Our target was a DUF6036 domain-containing protein from Actinomycetota. The site lay across a helical face, its neighbouring loops and a short strand, and the binder was a nanobody of 124 residues.

The target sequence: MSDGRDLTLSREQIIALLSELGRELDARGVRAQLFVVGGAAMALAYNMRRTTADVDGVFEPKAVVYEAARRVAARHSGLADDWLNDGVKGLLPPGNDREAKVILDVPGVTVSVPSPRYLLALKVQAARIDRDQDDIMFLAREAGAETADDVLAIAEQVIGSSRLLPKAQFLVQEMFAEPGHGGDGRDR

The starting nanobody: QVQLVESGGGMVQPGGSLRLSCAASGFTFNIVAMSWVRRAPGKGPEWVSTIAGDGRLTSYADSVKGRFTISRDNAKNTLYLQMNSLKPEDTALYYCTALIFYEDSGTIRVYTYWGQGTQVTVSS

Here is the predicted structure of the unmutated complex.
């Protein structure tokens, strides 16, 4: 029998779980704001076939949302207790994504997702190319980035030079490299 | 048009069993979370059970856990509720509901659709 780690969530399942969370919060007279990132944001807004193991984000009021999320998990035998978590909060740049959009607005909860350029920058910062390459390529297209330099410029603008580490820069450059074009900058 | 038609209700003695069905049409059934909600005489609606579109996640109210089983047949667009060990307090009008979402200018809107209900009466 698989445990909750084997379960991946589709777009539709994420929406249903967030709506259930909203009912928990609404019953307490609470209206929460969720800013969802990662694979769940991809599934909700950008790559709708994308699945994910959990819903990562930041949310307020934090304690009440965590409590409601645990109650949701307790009702679903295959769902991990930490299906909604804020493990990414330390990776977020200061300030808000002014281009974030509300993707879901139900009783008890409003859910926003980042703009394509903001989410692209977060994926680049994480430097997990072997895990996120498809997401990065998709988001680059959505943000109008055609080259590695375009992607790195967006990342720098969103997260700043100090958070855009050399490892991430190198991996993005490799991702966009083509065998037949690798030598174009030679003699320059 | 969304249509939800419940059936399988009836009278049964305490300890008995019933199986409710809900025939669904007008939407893509296999991606829609479905629920059973009941309304006992003189009371407001009480959520009973929910099943995810692919059937992999189920949830139950504490009052029915262990006695009721929700299931779906996505090939037949049909939702089921197997009710065992029925008690007089299970007497209610049972509704099939569908949590359907639409996109409107990049925002997901979520609506709950209800059938007309099927009566379950548990009495000696």
């Amino acid at each position: 029998m698989s445990d909750g780690r084997d379960l991946t969530l589709s777009r539709e399942q994420i929406i249903a779980l967030l709506s259930e969370l909203g009912r928990e919060l609404d019953a307490r007279g609470v209206r929460a704001q969720l800013f969802v990132v990662g694979g769940a944001a991809m599934a909700l807004a950008y790559n709708m076939r994308r699945t994910t193991a959990d819903v990562d984000g930041v949310f307020e009021p934090k304690a009440v949302v965590y409590e409601a999320a645990r109650r949701v998990a307790a009702r679903h035998s295959g769902l991990a207790d930490d299906w909604l978590n804020d493990g990414v909060k330390g990776l977020l740049p200061p300030g808000n994504d002014r281009e974030a959009k509300v993707i879901l607005d139900v009783p008890g909860v409003t859910v926003s997702v980042p703009s394509p350029r903001y989410l692209l920058a977060l994926k680049v910062q994480a430097a997990r190319i072997d895990r996120d390459q498809d997401d990065i390529m998709f988001l680059a297209r959505e943000a109008g980035a055609e080259t590695a330099d375009d992607v790195l410029a967006i990342a720098e603008q969103v997260i700043g030079s100090s958070r855009l580490l050399p490892k991430a820069q190198f991996l993005v450059q490799e991702m966009f490299a083509e065998p037949g074009h690798g030598g174009d900058g030679r003699d320059r | 048009q969304v249509q939800l038609v419940e059936s399988g209700g009836g009278m049964v003695q305490p300890g008995g069993s019933l199986r409710l069905s809900c025939a669904a049409s007008g939407f893509t059934f296999n991606i829609v979370a479905m629920s059973w909600v009941r309304r006992a005489p003189g009371k407001g609606p009480e959520w009973v059970s929910t099943i995810a579109g692919d059937g992999r996640l189920t949830s139950y109210a504490d009052s029915v856990k262990g006695r009721f089983t929700i299931s779906r047949d996505n090939a037949k667009n049909t939702l089921y509720l197997q009710m065992n060990s029925l008690k007089p307090e299970d007497t209610a009008l049972y509704y099939c509901t569908a949590l359907i979402f639409y996109e409107d200018s990049g925002t997901i809107r979520v609506y709950t659709y209800w059938g007309q209900g099927t009566q379950v009466t548990v009495s000696s």

All structures and binding outcomes here were predicted by computer, and none was measured. Residues are numbered sequentially along each chain, with no antibody scheme.

At the outset, the binder's CDR2 lay against target Leu7, Gln13, Arg75 and His76. Its CDR3 reached over the target helix carrying Glu12 and Ile15 to the strand around Ile103. Each variant was built on the best design so far, which I'll call the reference, and compared with it.

We begin with F101P, in CDR3, where the binder's phenylalanine had rested on target Glu12 and Ile15. In the prediction, this variant seemed to bind more strongly than the starting design, and it became the reference. Pro101 had no steady partner at this stage, and binder Leu99 left target Ala16. However, binder Thr58 and Ile108 gained backbone hydrogen bonds to target His76 and Asp105, respectively, and binder Thr107 met target Leu104. Removing the bulky ring may have let the loops settle closer.

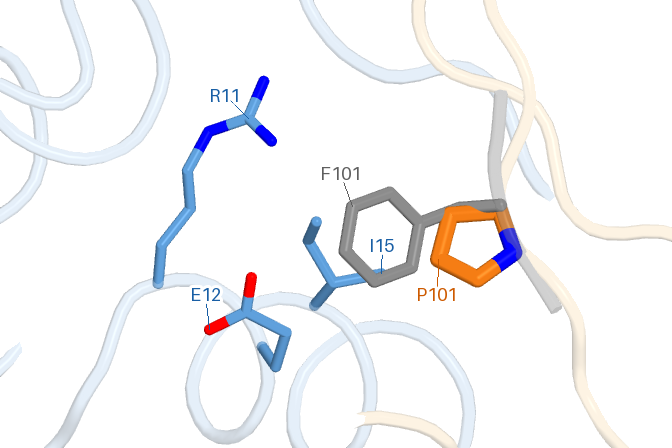
F101P beside target Arg11, Glu12 and Ile15, with the old side chain gray, the new one orange and target residues blue. Only one of the repeated predictions is pictured each time, with dashes for its possible hydrogen bonds; the text goes by what most predictions agree on, which may be fewer bonds.

Next door, I100E changed a binder isoleucine that had no lasting contact with the target. Predicted binding dropped sharply. The complex could not be placed reliably, so contacts offered no explanation, though the isoleucine may have supported the loop's shape.

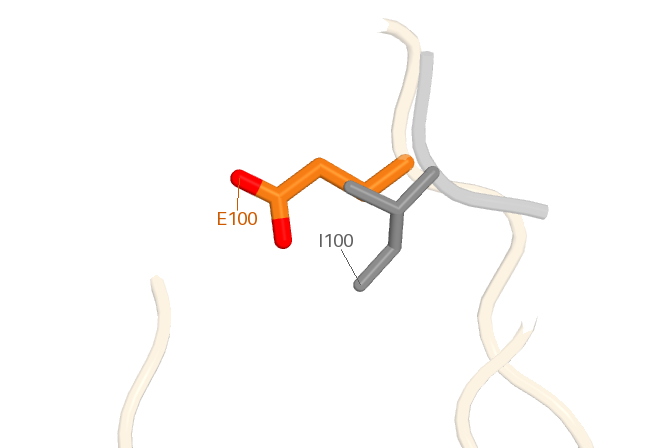
I100E, with no target residue near enough to be drawn.

T107F replaced a CDR3 threonine that hydrogen-bonded to the backbone of target Val102 and lay against Leu104 and Asp105. The change was predicted to be detrimental to binding. No dependable arrangement emerged; perhaps the ring was too bulky to sit beside the strand.

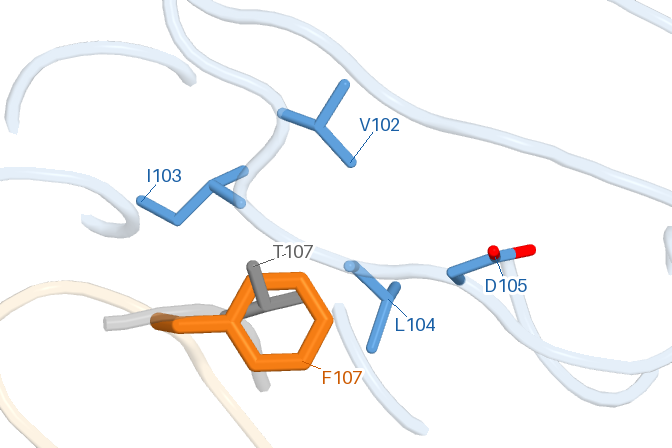
T107F beside the target strand from Val102 to Asp105.

In CDR2, S59L replaced a serine that touched target Arg75 and hydrogen-bonded to His76. This was expected to weaken binding greatly. The binder's position became uncertain, and a plausible reading is that this polar spot had little room for a larger, nonpolar group.

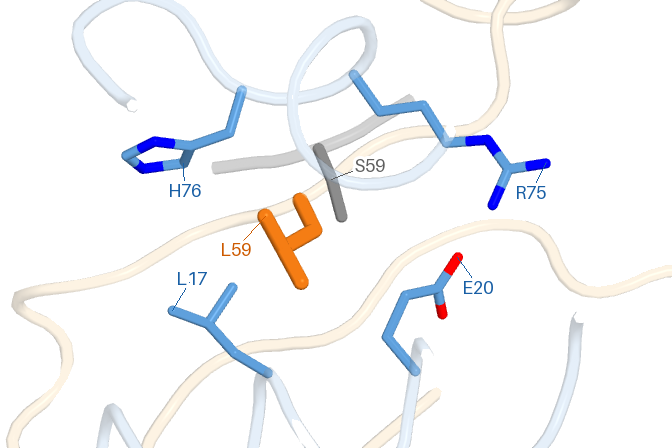
S59L with target Leu17, Glu20, Arg75 and His76.

Then came T50V, at a CDR2 threonine with no regular target partner. Predicted affinity worsened. The valine only grazed target Glu20 and His76, which did little to explain the loss.

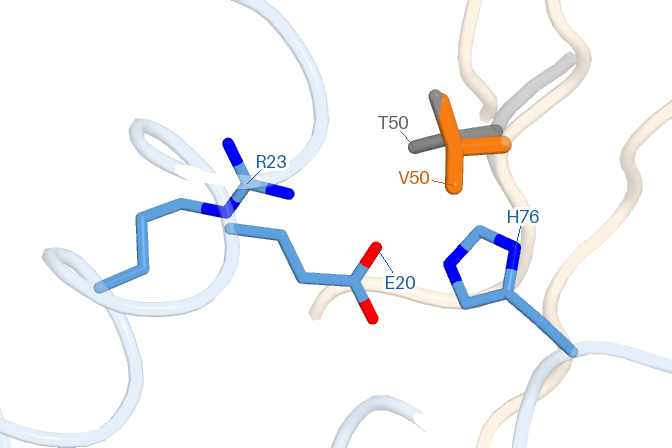
T50V with target Glu20, Arg23 and His76.

A52L enlarged a CDR2 alanine that just brushed target Gln13. As modelled, the variant seemed to bind far more strongly than the reference, and the change was kept alongside F101P. Leu52 nestled against target Gln13 and Leu17, probably filling space and burying nonpolar surface that a methyl group could not reach.

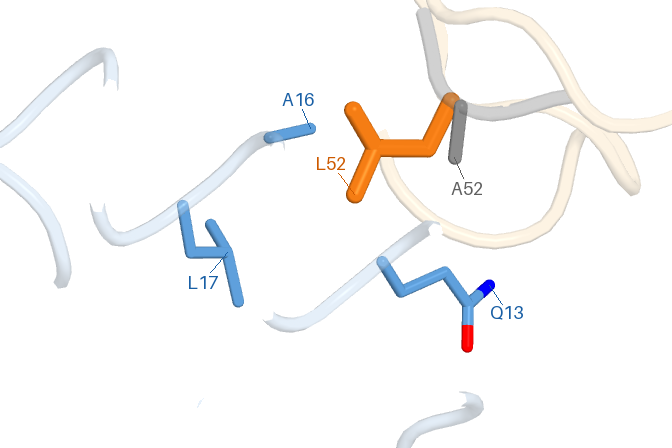
A52L facing target Gln13, Ala16 and Leu17.

T107K returned to the binder threonine that lay along target Val102, Leu104 and Asp105. With this change, computed binding fell. The lysine merely skimmed the strand. Binder Ile108 picked up target Arg11 and Leu44 but lost its backbone bond to Asp105, and binder Arg109 lost its salt bridge to that aspartate. Like phenylalanine, lysine lacks the beta-branched shape that tends to favor an extended backbone, which may have mattered here.

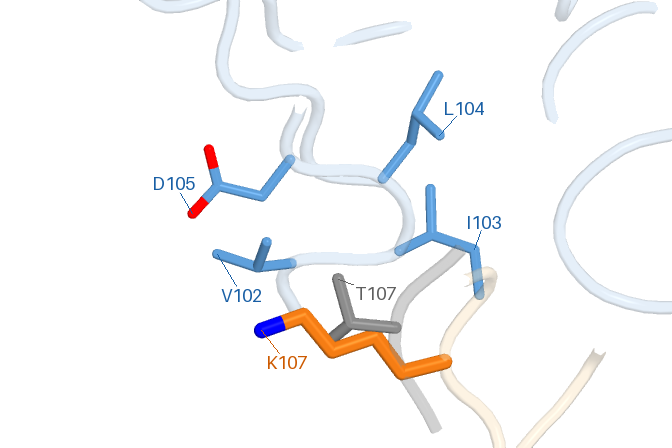
T107K alongside target Val102, Ile103, Leu104 and Asp105.

L57V+I108L altered two loops at once. In CDR2, Leu57 had touched target Leu7. In CDR3, Ile108 had lain against target Ile15, Ile103 and Leu104, pairing its backbone with Ile103 and Asp105. The combination was predicted to be highly detrimental to binding, and it yielded no trustworthy complex. Both changes preserved hydrophobicity, so shape probably mattered, but neither could be blamed individually.

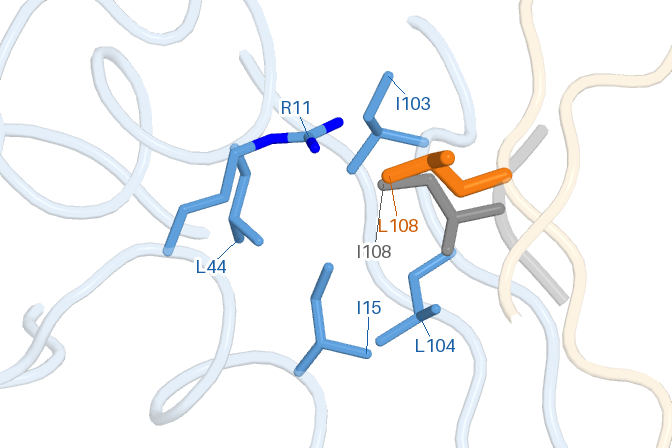
I108L among target Arg11, Ile15, Leu44, Ile103 and Leu104.

L57N+P101Q put amides in place of binder Leu57, next to target Leu7, and binder Pro101, which by now rested on target Ile15. The pair was expected to weaken binding severely. Asn57 hydrogen-bonded to target His76, while Gln101 bonded to the backbone of target Glu12 and touched Ile15. Meanwhile binder Leu52, Arg56 and Thr107 lost contacts with target Leu17, Thr8 and Leu104, respectively. The new hydrogen bonds apparently did not repay these losses, though each change's share was unclear.

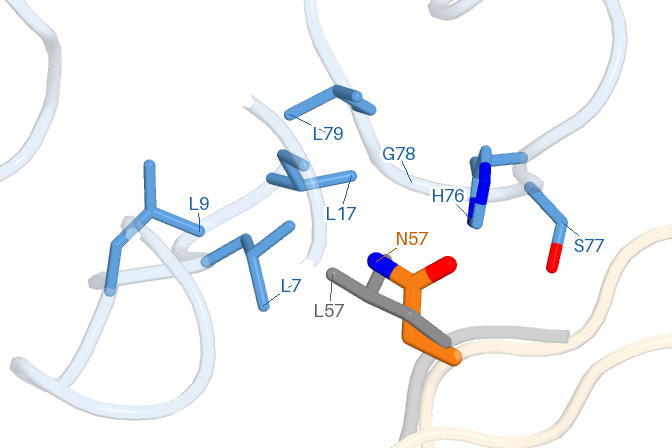
L57N near target Leu7, Leu9, Leu17 and the loop from His76 to Leu79.

Next was L99E+T107I, both in CDR3. Leu99 had scarcely reached target Arg23, while Thr107 still hydrogen-bonded to the target strand at Val102. Predicted affinity improved, and both changes entered the reference. Glu99 formed a salt bridge with Arg23, and Ile107 lay against target Val102, Leu104 and Asp105. Binder Arg109 lost its packing against Asp105 but kept the salt bridge. The new charge pair may have helped, as may a nonpolar side chain that retained threonine's branching, but neither was tested alone.

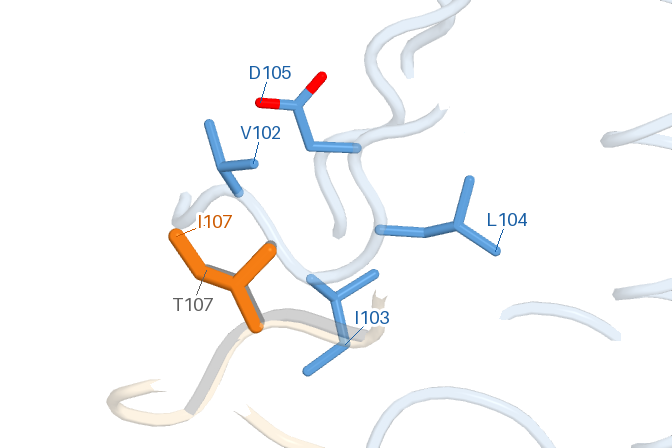
T107I against the target strand from Val102 to Asp105.

P101A replaced the binder proline resting on target Ile15. In the prediction, this variant seemed to bind about as strongly as the reference, so proline stayed. Alanine touched Ile15 too, suggesting that the earlier gain here owed more to small size than to proline's rigidity.

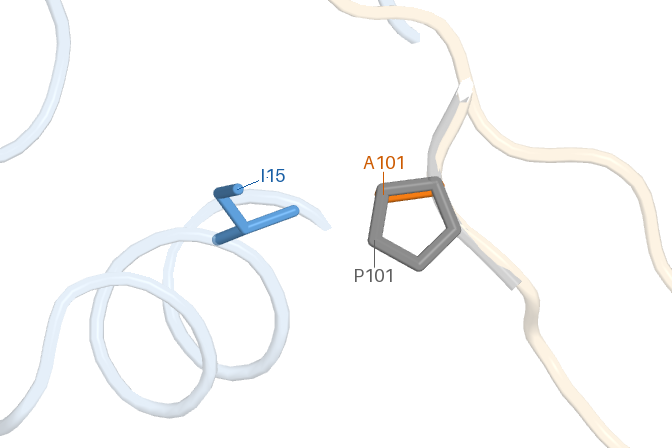
P101A next to target Ile15.

P101V+R109H changed that same proline on target Ile15, together with the CDR3 arginine paired with target Asp105. Modelled binding dropped steeply. Val101 still met Ile15, but His109 found no stable partner. Binder Ile107 also came away from target Val102 and Leu104, and binder Arg56 from target Leu7. Histidine is shorter than arginine and mostly uncharged, so the missing salt bridge was a likely contributor, although the valine could not be ruled out.

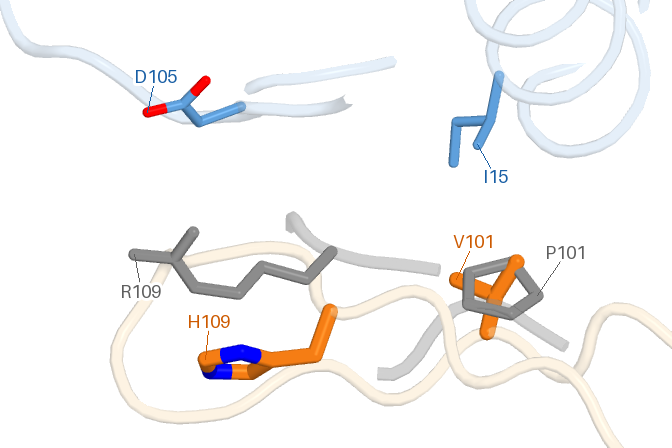
P101V+R109H with target Ile15 and Asp105.

Over in CDR1, A33Y replaced an alanine in faint contact with target Ala16. It was predicted to be detrimental to binding. The tyrosine pressed against Ala16 and hydrogen-bonded to target Glu20 and Arg23, yet binder Arg56 lost target Leu7 and Thr8, and binder Thr58 lost its bond to target His76. The large ring may have made its own contacts at the cost of displacing CDR2.

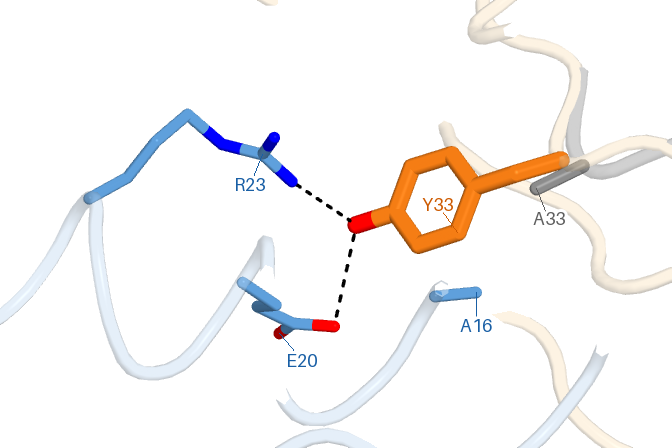
A33Y facing target Ala16, Glu20 and Arg23.

D54S shortened a CDR2 aspartate that hydrogen-bonded to target Gln13. The change was expected to weaken binding. Serine hardly reached Gln13, binder Arg56 lost its bond to target Thr8, and binder Leu57 left target His76. The aspartate's reach probably helped hold this loop in place.

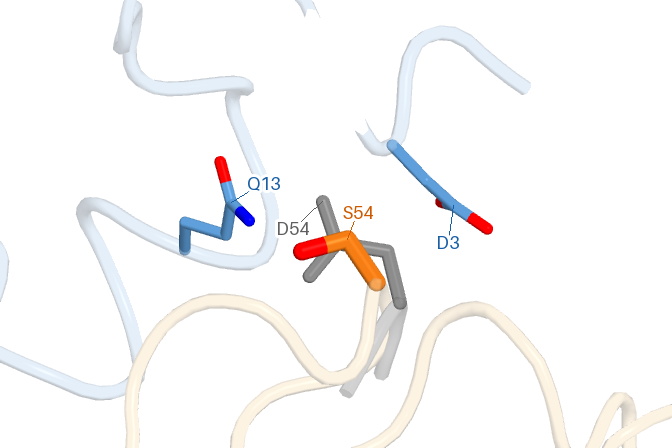
D54S with target Asp3 and Gln13.

Then came L57H, at the binder leucine that now touched both target Leu7 and His76. Computed affinity worsened. Histidine made only glancing contact with target Leu7, Gln13, His76 and Ser77, and the hydrogen bonds from binder Arg56 to target Thr8 and binder Thr58 to target His76 disappeared. A flat, polar ring presumably fitted this space less well.

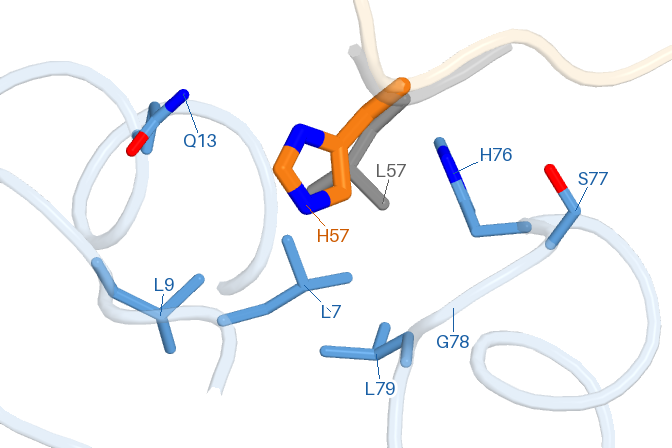
L57H among target Leu7, Gln13, His76 and Ser77.

L57Q put glutamine in place of the same leucine between target Leu7 and His76. As modelled, this variant seemed to bind less strongly than the reference. Glutamine only brushed target Leu7, His76 and Ser77, and the same CDR2 hydrogen bonds were lost. A need for leucine's length and nonpolar character would fit every replacement tried here, though valine and asparagine came with other changes.

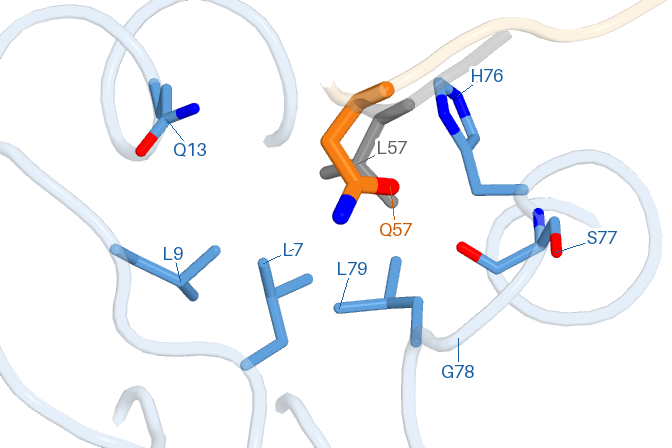
L57Q among target Leu7, Gln13, His76 and Ser77.

The best design overall was therefore F101P+A52L+L99E+T107I. Its interface was modelled with confidence, and it was predicted to bind far more strongly than the starting nanobody.

Its sequence: QVQLVESGGGMVQPGGSLRLSCAASGFTFNIVAMSWVRRAPGKGPEWVSTILGDGRLTSYADSVKGRFTISRDNAKNTLYLQMNSLKPEDTALYYCTAEIPYEDSGIIRVYTYWGQGTQVTVSS

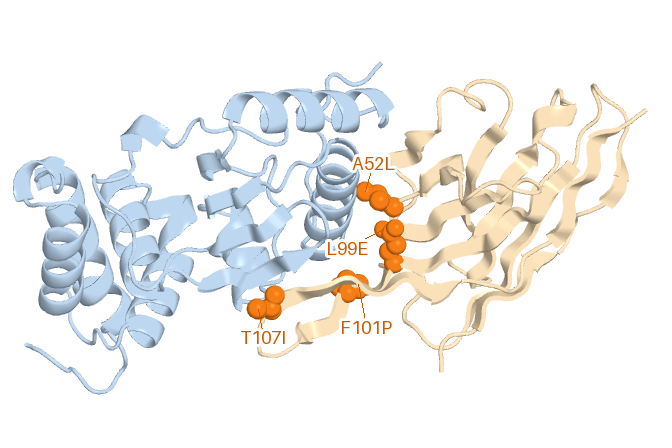
The whole final complex, with the target pale blue, the binder pale orange and the side chains changed from the start as orange spheres.

So what did this target want from a binder? In CDR2, the predictions favored leucine at 52 against target Gln13 and Leu17, and leucine at 57 between target Leu7 and His76. Around those, they favored keeping binder Asp54 for target Gln13, a small Ser59 beside target Arg75 and His76, and the hydrogen bonds made by binder Arg56 and Thr58.

In CDR3, they favored proline or alanine at 101 over target Ile15, and a beta-branched residue at 107, with binder Ile108 paired along the target strand. The best model also had salt bridges from binder Glu99 to target Arg23 and binder Arg109 to target Asp105, although neither position was changed in isolation.

The predictions disfavored bulk at binder positions 33 and 59, polar residues at 57, and phenylalanine or lysine at 107. They also argued for keeping binder Thr50 and Ile100, despite their lack of steady target contacts, and for being wary of new hydrogen bonds that came at the expense of the existing fit.